# Mutations in an antibody Fv modelled against a protein-disulfide reductase

The target was a eumetazoan protein-disulfide reductase, possibly a single domain of it: MVVELIKGKKFLTQKGEQIAAEKVLKDHKIICFYFSAHWCPPCRGFTPVLKDFYQEVGNEGDIAIIFVSSDRDEEQCKSYFNEHGDYLCLPYAERALKQKLSEKFEVKGIPTLVVCRSDGKLVTKQGRAEVMSKEPRALKREWLS

The starting Fv, numbered sequentially along each chain, was: VH: EVQLVESGGGLVQPKGSLKLSCAASGFKFDIFDMNWVRQAPGKGLEWVARIRNKKFNYVTYYADSVKDRFTISRDDSQSMLYLQMNNLKTEDTAMYYCVRHIPRYWGQGTSVTVSS VL: DIQMTQSPASLSASVGETVTITCRASGNILLLLAWFQQKQGKSPQLLVYNAKTLRDGVPSRFSGSGSGTQYSLKINSLQPEDFGSYYCQHYYTTPYTFGGGTKLEIK

Folding the sequences together gives this model.
Amino acid sequence: MVVELIKGKKFLTQKGEQIAAEKVLKDHKIICFYFSAHWCPPCRGFTPVLKDFYQEVGNEGDIAIIFVSSDRDEEQCKSYFNEHGDYLCLPYAERALKQKLSEKFEVKGIPTLVVCRSDGKLVTKQGRAEVMSKEPRALKREWLS
Amino acid sequence: EVQLVESGGGLVQPKGSLKLSCAASGFKFDIFDMNWVRQAPGKGLEWVARIRNKKFNYVTYYADSVKDRFTISRDDSQSMLYLQMNNLKTEDTAMYYCVRHIPRYWGQGTSVTVSS
Amino acid sequence: DIQMTQSPASLSASVGETVTITCRASGNILLLLAWFQQKQGKSPQLLVYNAKTLRDGVPSRFSGSGSGTQYSLKINSLQPEDFGSYYCQHYYTTPYTFGGGTKLEIK
């Protein structure tokens, strides 16, 4: 399950601080994996929308978002992440974990937003479409229901 | 609820100065980027300026029509947005709106008239 | 800079009709577009953002569509309160330019 895949791993804040995956799972009810890259035009259109969503609902502590980069190198990943919301990033070195997450969720393209409960249960693989079409607070309520 | 209230508009002579204020409430002001938008009488809407939040070092952007004459600024501790307008021209006559980015919330506007 | 070309500039219609307003961007704006309604003497009010997302409290007779450089606002079954001016705005890269506006008048 996704919980086992991320066990023992660390995520990075916008400031580069490390947070253990176990703490993220403990502190949040919803865990999102955002597969994206700056070279992808649809991703550049969606990232500001996801940032707005997170600004509206993310400060309440229920939702964690983890950017999973398909950028071509670490410098491009860091540069792109600066444009994201104040959420988390999978360290670029975790290429094997990125691949395992992509396979687990059958990610076929980017941008993709996969939404899970903190216990590992899948809520939706269509998070991009939902964020693009629904008000943030209504969508948060749907994800938590 | 989210509120944006502009003030400081009025009548000013050409080449004069005026400082607009926008008081924000009902949201965490310090995490949002902010904009000014204006509308001249009988005309359409024109974006004027943007200021980023502290995470992005308060970087500012301006429309060419106001660059080097207008300065956008903010005070996060007081939840205030400002627009300092210098060397005013008659074409700066407009209703000025405080707008949160993305443009979900607008103030009611403050009127600026530049006339001799 | 990205320019927004909005059409038509004015439109006369009767209550109950369906109308469509369009905006063309001079470059791809990646769905980062909003539609506003402005009644005379009032500030603009957001109807649709991110091209297709209807703001809470806006009647379902309003809908947005489009992608890339072409975007539309559709108003089904016009009501008396729908008459006024409409603007599009992109927020992809600064300057965040507006369309020239559409004045919707009662026929």

All structures and binding outcomes reported here were computed, and none was measured.

Design 1. Heavy D33E+P103K changed a residue in CDR-H1 and another in CDR-H3, neither of which had steady contact with the target. Relative to the starting design, predicted binding deteriorated sharply. The variant could not be placed reliably on the target, so contacts offered no explanation. Proline restricts the backbone, and its removal may have loosened CDR-H3, although the two mutations were not separated here. The starting design remained the running best.

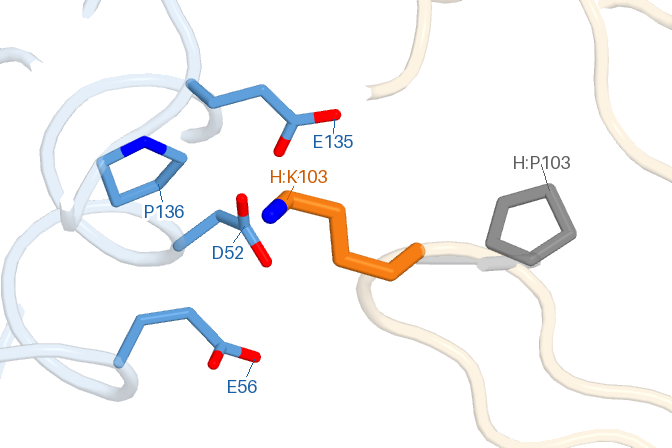
Heavy P103K overlaid on the starting pose near target D52, E56, E135 and P136, with the old side chain gray, the new one orange and target residues blue. In every panel, a dashed line is a polar contact in that particular model; the description keeps to bonds found in a majority of the models.

Design 2. Heavy R52Q+H101N replaced a CDR-H2 arginine lying close to the like-charged target K51 and a CDR-H3 histidine with no stable contact. Modelling suggested that the binder gained affinity. Heavy Q52 only grazed K51, and heavy N101 hydrogen-bonded to target Q55. Heavy K55 shifted from target Q14 to D86, heavy F56 moved from target N82 to K51, and heavy I31 met target N59. Relief of charge repulsion, the new hydrogen bond or both could explain the gain. This became the running best.

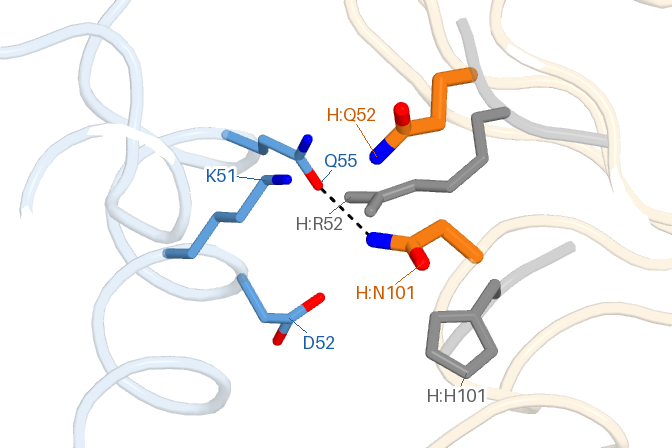
Heavy R52Q+H101N with target K51, D52 and Q55.

Design 3. Heavy K28T+I102R altered a CDR-H1 lysine that brushed target N59 and a CDR-H3 isoleucine that rested against target D52. With these mutations, predicted binding was greatly diminished. Heavy T28 made no steady contact, while heavy R102 formed a salt bridge with D52. However, heavy R104 lost its own bridge to D52, heavy N101 lost its bond to target Q55, and light L32 left target P48. The added arginine may have competed for an acid that already had a partner. Both mutations were dropped.

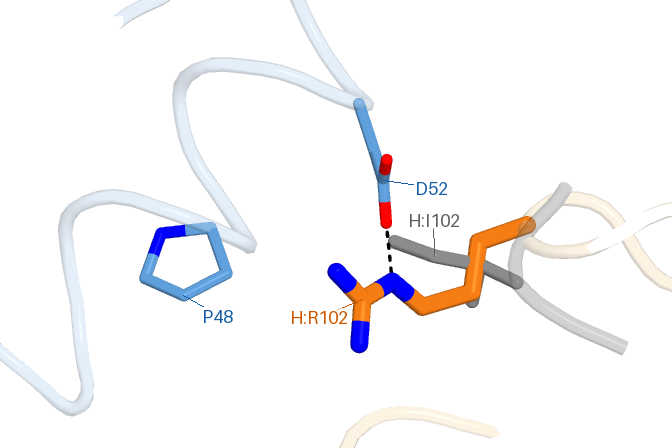
Heavy I102R with target P48 and D52.

Design 4. Heavy I102E+R104L changed two CDR-H3 residues that met target D52, the first through packing and the second through a salt bridge. The computed result was a severe loss of binding. No dependable pose emerged. The pair removed a positive charge and added a negative one beside an acidic stretch of target helix, which probably turned attraction into repulsion. Design 2 remained the running best.

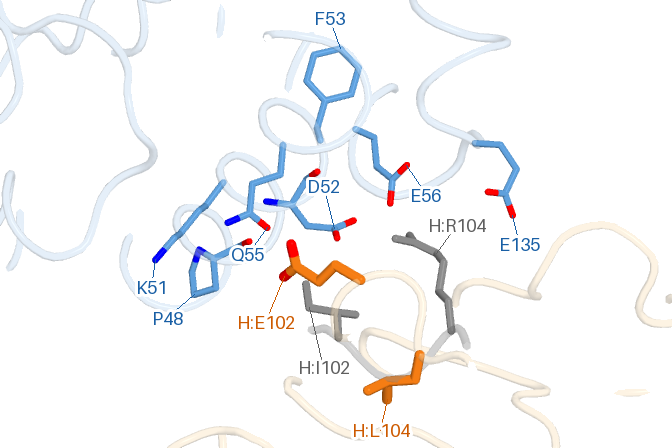
Heavy I102E+R104L overlaid on the earlier pose, with target residues including K51, D52, E56 and E135.

Design 5. Heavy R104K+light D56K exchanged the arginine bridging to target D52 and a CDR-L2 aspartate that lay against the like-charged target E135. The binder was predicted to lose much of its affinity. Its position on the target was uncertain, even though both lysines looked reasonable on charge alone. Lysine cannot reproduce the broad, flat hydrogen-bonding group of arginine, which may have mattered at heavy 104, but the light mutation could also have been responsible. Neither was retained.

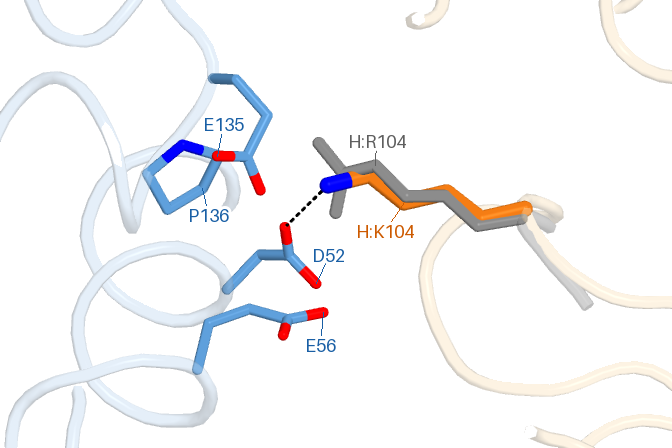
Heavy R104K with target D52, E56, E135 and P136.

Design 6. Heavy Q52W placed tryptophan at a CDR-H2 position where glutamine made only slight contact with target K51. In its presence, modelled binding appeared far weaker. No convincing complex was obtained. The large, rigid indole may have crowded a site that accommodated the more flexible arginine and glutamine. Heavy Q52 was kept.

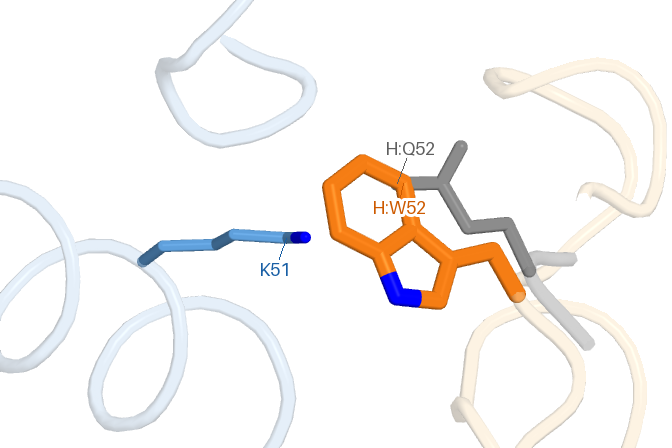
Heavy Q52W with target K51.

Design 7. Heavy K28N+N101G changed the lysine at the fringe of target N59 and the asparagine hydrogen-bonded to target Q55. Predicted binding held roughly steady. Heavy N28 still skimmed N59, whereas heavy G101 had no lasting contact. The bond from heavy 101 therefore seemed dispensable, suggesting that R52Q may have been the more useful part of design 2. The running best was unchanged.

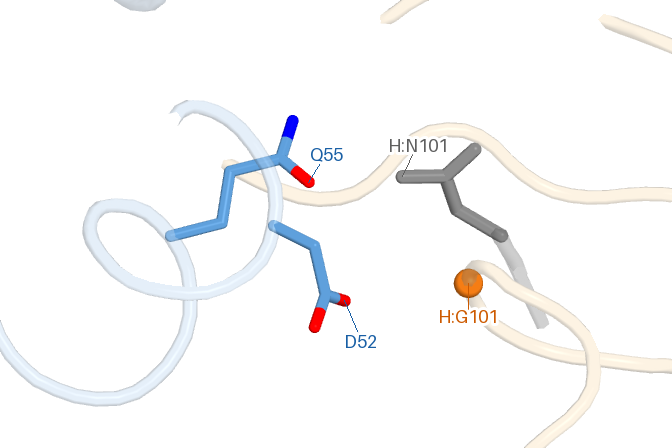
Heavy N101G with target D52 and Q55.

Design 8. Heavy F56H+light Y49H replaced a CDR-H2 phenylalanine packed against target K51 and G85 and a framework tyrosine hydrogen-bonded to target E135. Modelling indicated that the binder retained about the same affinity. Light H49 preserved the bond to E135. Heavy H56 traded its packing for hydrogen bonds to the backbone of target N82 and H84, and heavy K55 lost a salt bridge with target D86. These gains and losses may have cancelled. Design 2 stayed in place.

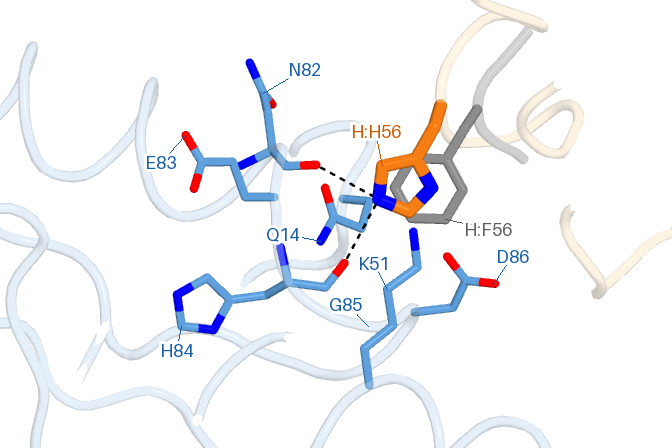
Heavy F56H with target residues including K51, N82, H84, G85 and D86.

Design 9. Heavy D33E lengthened a CDR-H1 aspartate that, in the running best, scarcely reached target K51 and Q55. With this single mutation, predicted binding was enhanced. Heavy E33 formed a salt bridge with K51 and a hydrogen bond to Q55. Elsewhere, heavy K55 regained target Q14 and heavy R104 packed against target D52, while light L32 lost touch with target G45. One extra methylene apparently let the carboxylate reach both partners. The result also pointed to P103K as the likelier liability in design 1, although the background differed. This became the running best.

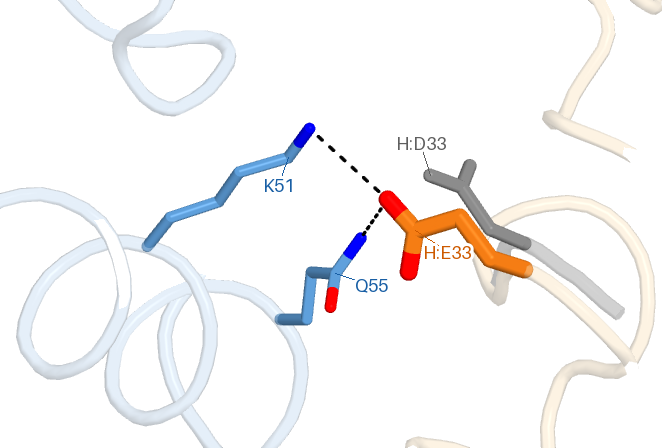
Heavy D33E with target K51 and Q55.

Design 10. Light L32I substituted an isomer for the CDR-L1 leucine that sat against target P48. Computed binding deteriorated markedly. The model found no reliable binding arrangement. Isoleucine is similarly hydrophobic but branches nearer the backbone, so the fit against P48, or the conformation of the loop, probably depended on side-chain shape. Light L32 was kept.

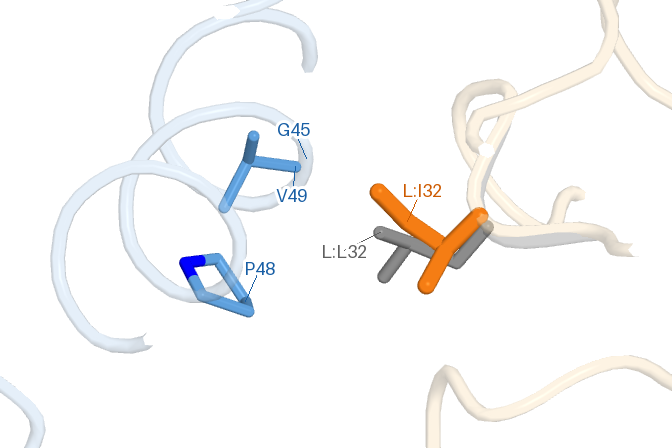
Light L32I overlaid on the earlier pose, with target G45, P48 and V49.

Design 11. Heavy E33D+K55Q shortened the glutamate engaging target K51 and Q55 and neutralized the CDR-H2 lysine lying against target Q14 and D86. Modelling suggested a large drop in affinity. Heavy D33 kept the salt bridge but lost the hydrogen bond to target Q55, and heavy Q55 touched D86 but no longer Q14. Undoing the mutation from design 9 probably contributed, and the reduced contact at heavy 55 may have added to the cost. Design 9 remained the running best.

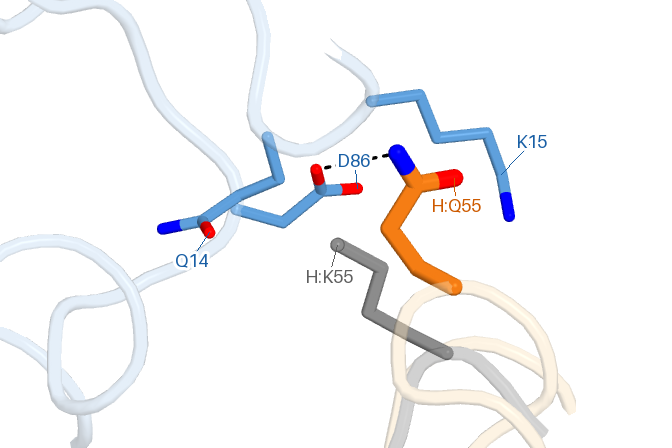
Heavy K55Q with target Q14, K15 and D86.

Design 12. Heavy R100Y+Y105G changed two CDR-H3 residues facing target E56, an arginine that formed a salt bridge with it and a tyrosine that made marginal contact. Binding appeared much diminished in the prediction. No pose could be assigned with confidence. Tyrosine could not supply the charge that paired with E56, and glycine may have left the base of the loop less well supported. Both mutations were discarded.

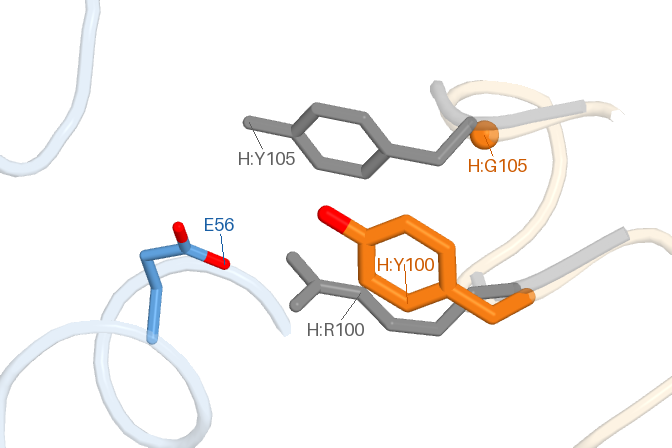
Heavy R100Y+Y105G with target E56.

Design 13. Heavy K55T+F56Y altered adjacent CDR-H2 residues, the lysine packed against target Q14 and D86 and the phenylalanine packed against target K51. Predicted binding improved. Heavy T55 kept both contacts and added a hydrogen bond to D86. Heavy Y56 stayed against K51, reached Q14 and hydrogen-bonded to the backbone of target H84 and D86. Heavy R104 also gained packing against target E56. Unlike histidine in design 8, tyrosine bonded to the target loop without giving up packing, a plausible advantage, though neither mutation was tested alone. This became the running best.

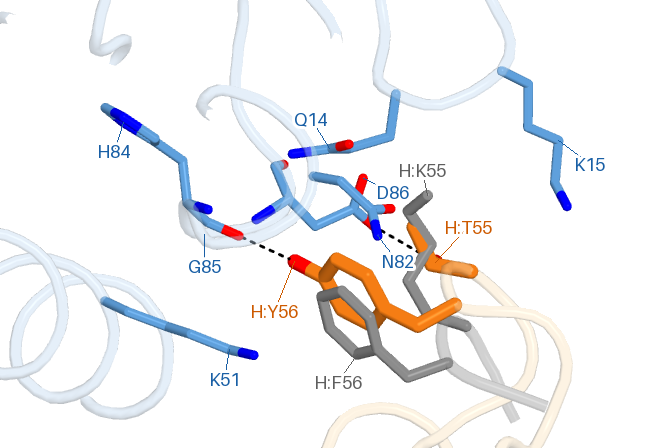
Heavy K55T+F56Y with target residues including Q14, K51, H84 and D86.

Design 14. Light N50D introduced a charge at the CDR-L2 asparagine that lay against target V49. The modelled binder lost affinity by a wide margin. It had no well-defined pose. Aspartate is almost the same size as asparagine, so the likely problem was a carboxylate placed against a hydrophobic valine and near the acidic target D52. Light N50 was retained.

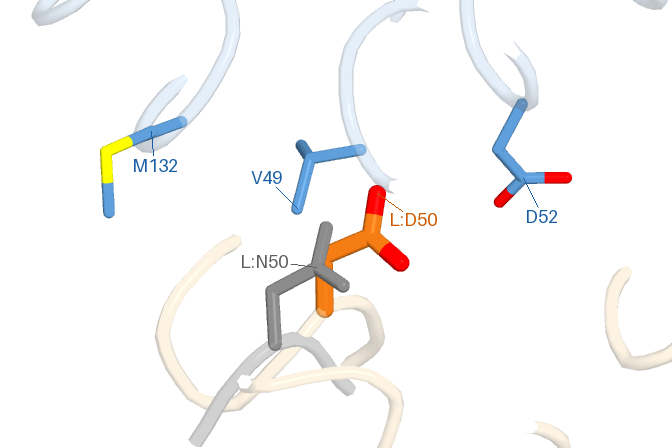
Light N50D with target V49, D52 and M132.

Design 15. Heavy E33D+Y56D replaced the glutamate bound to target K51 and Q55 and the tyrosine contacting target Q14, K51, H84 and D86. With both aspartates present, predicted binding was far weaker. Heavy D33 had no steady contact. Heavy D56 formed a salt bridge with K51 but lost the tyrosine's packing and backbone bonds, and heavy T55 lost its bond to D86. Heavy I102 and light T53 gained packing against target D52 and K134, respectively. Relocating the salt bridge apparently could not make up for the lost network, and both mutations were dropped.

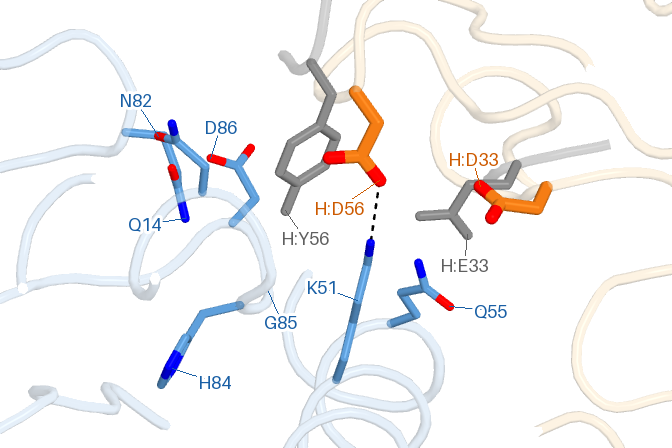
Heavy E33D+Y56D with target residues including Q14, K51, Q55, H84 and D86.

The best design overall was design 13, which carried heavy D33E+R52Q+K55T+F56Y+H101N and an unchanged light chain. It had a confidently modelled interface and was predicted to bind far better than the starting design. Its sequence was: VH: EVQLVESGGGLVQPKGSLKLSCAASGFKFDIFEMNWVRQAPGKGLEWVARIQNKTYNYVTYYADSVKDRFTISRDDSQSMLYLQMNNLKTEDTAMYYCVRNIPRYWGQGTSVTVSS VL: DIQMTQSPASLSASVGETVTITCRASGNILLLLAWFQQKQGKSPQLLVYNAKTLRDGVPSRFSGSGSGTQYSLKINSLQPEDFGSYYCQHYYTTPYTFGGGTKLEIK

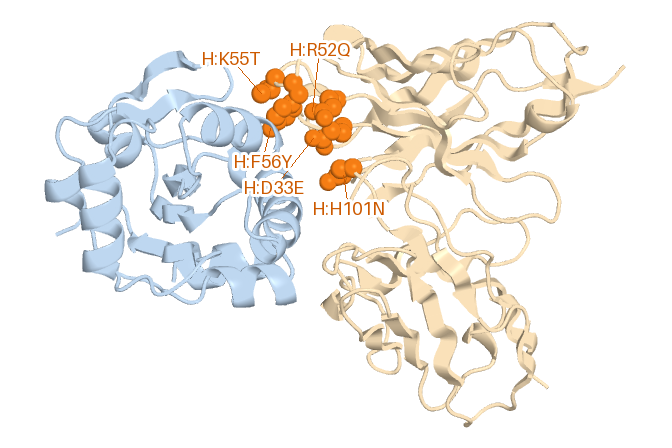
The final complex, with the target pale blue, the binder pale orange and side chains differing from the start shown as orange spheres.

Taken together, the predictions favored a binder that matched the mixed charges of the central target helix. Target K51 and Q55 were best served by glutamate at heavy 33, with neutral glutamine at heavy 52. Target D52 and E56 paired with arginines at heavy 100 and 104, the latter also reaching target E135. The target loops at Q14 and H84 to D86 suited threonine at heavy 55 and tyrosine at heavy 56, which combined packing with hydrogen bonds. On the light chain, the predictions favored leucine at 32 against target P48 and neutral asparagine at 50 against target V49, while light 49 could bond to E135 as either tyrosine or histidine.

The clearest features to avoid, each isolated by a single mutation, were tryptophan at heavy 52, isoleucine at light 32 and aspartate at light 50. Evidence from paired mutations also argued against a charge at heavy 102, replacement of heavy R100, P103 or R104, and short acids at heavy 33 and 56. New salt bridges were not predicted to help when they came at the expense of established contacts.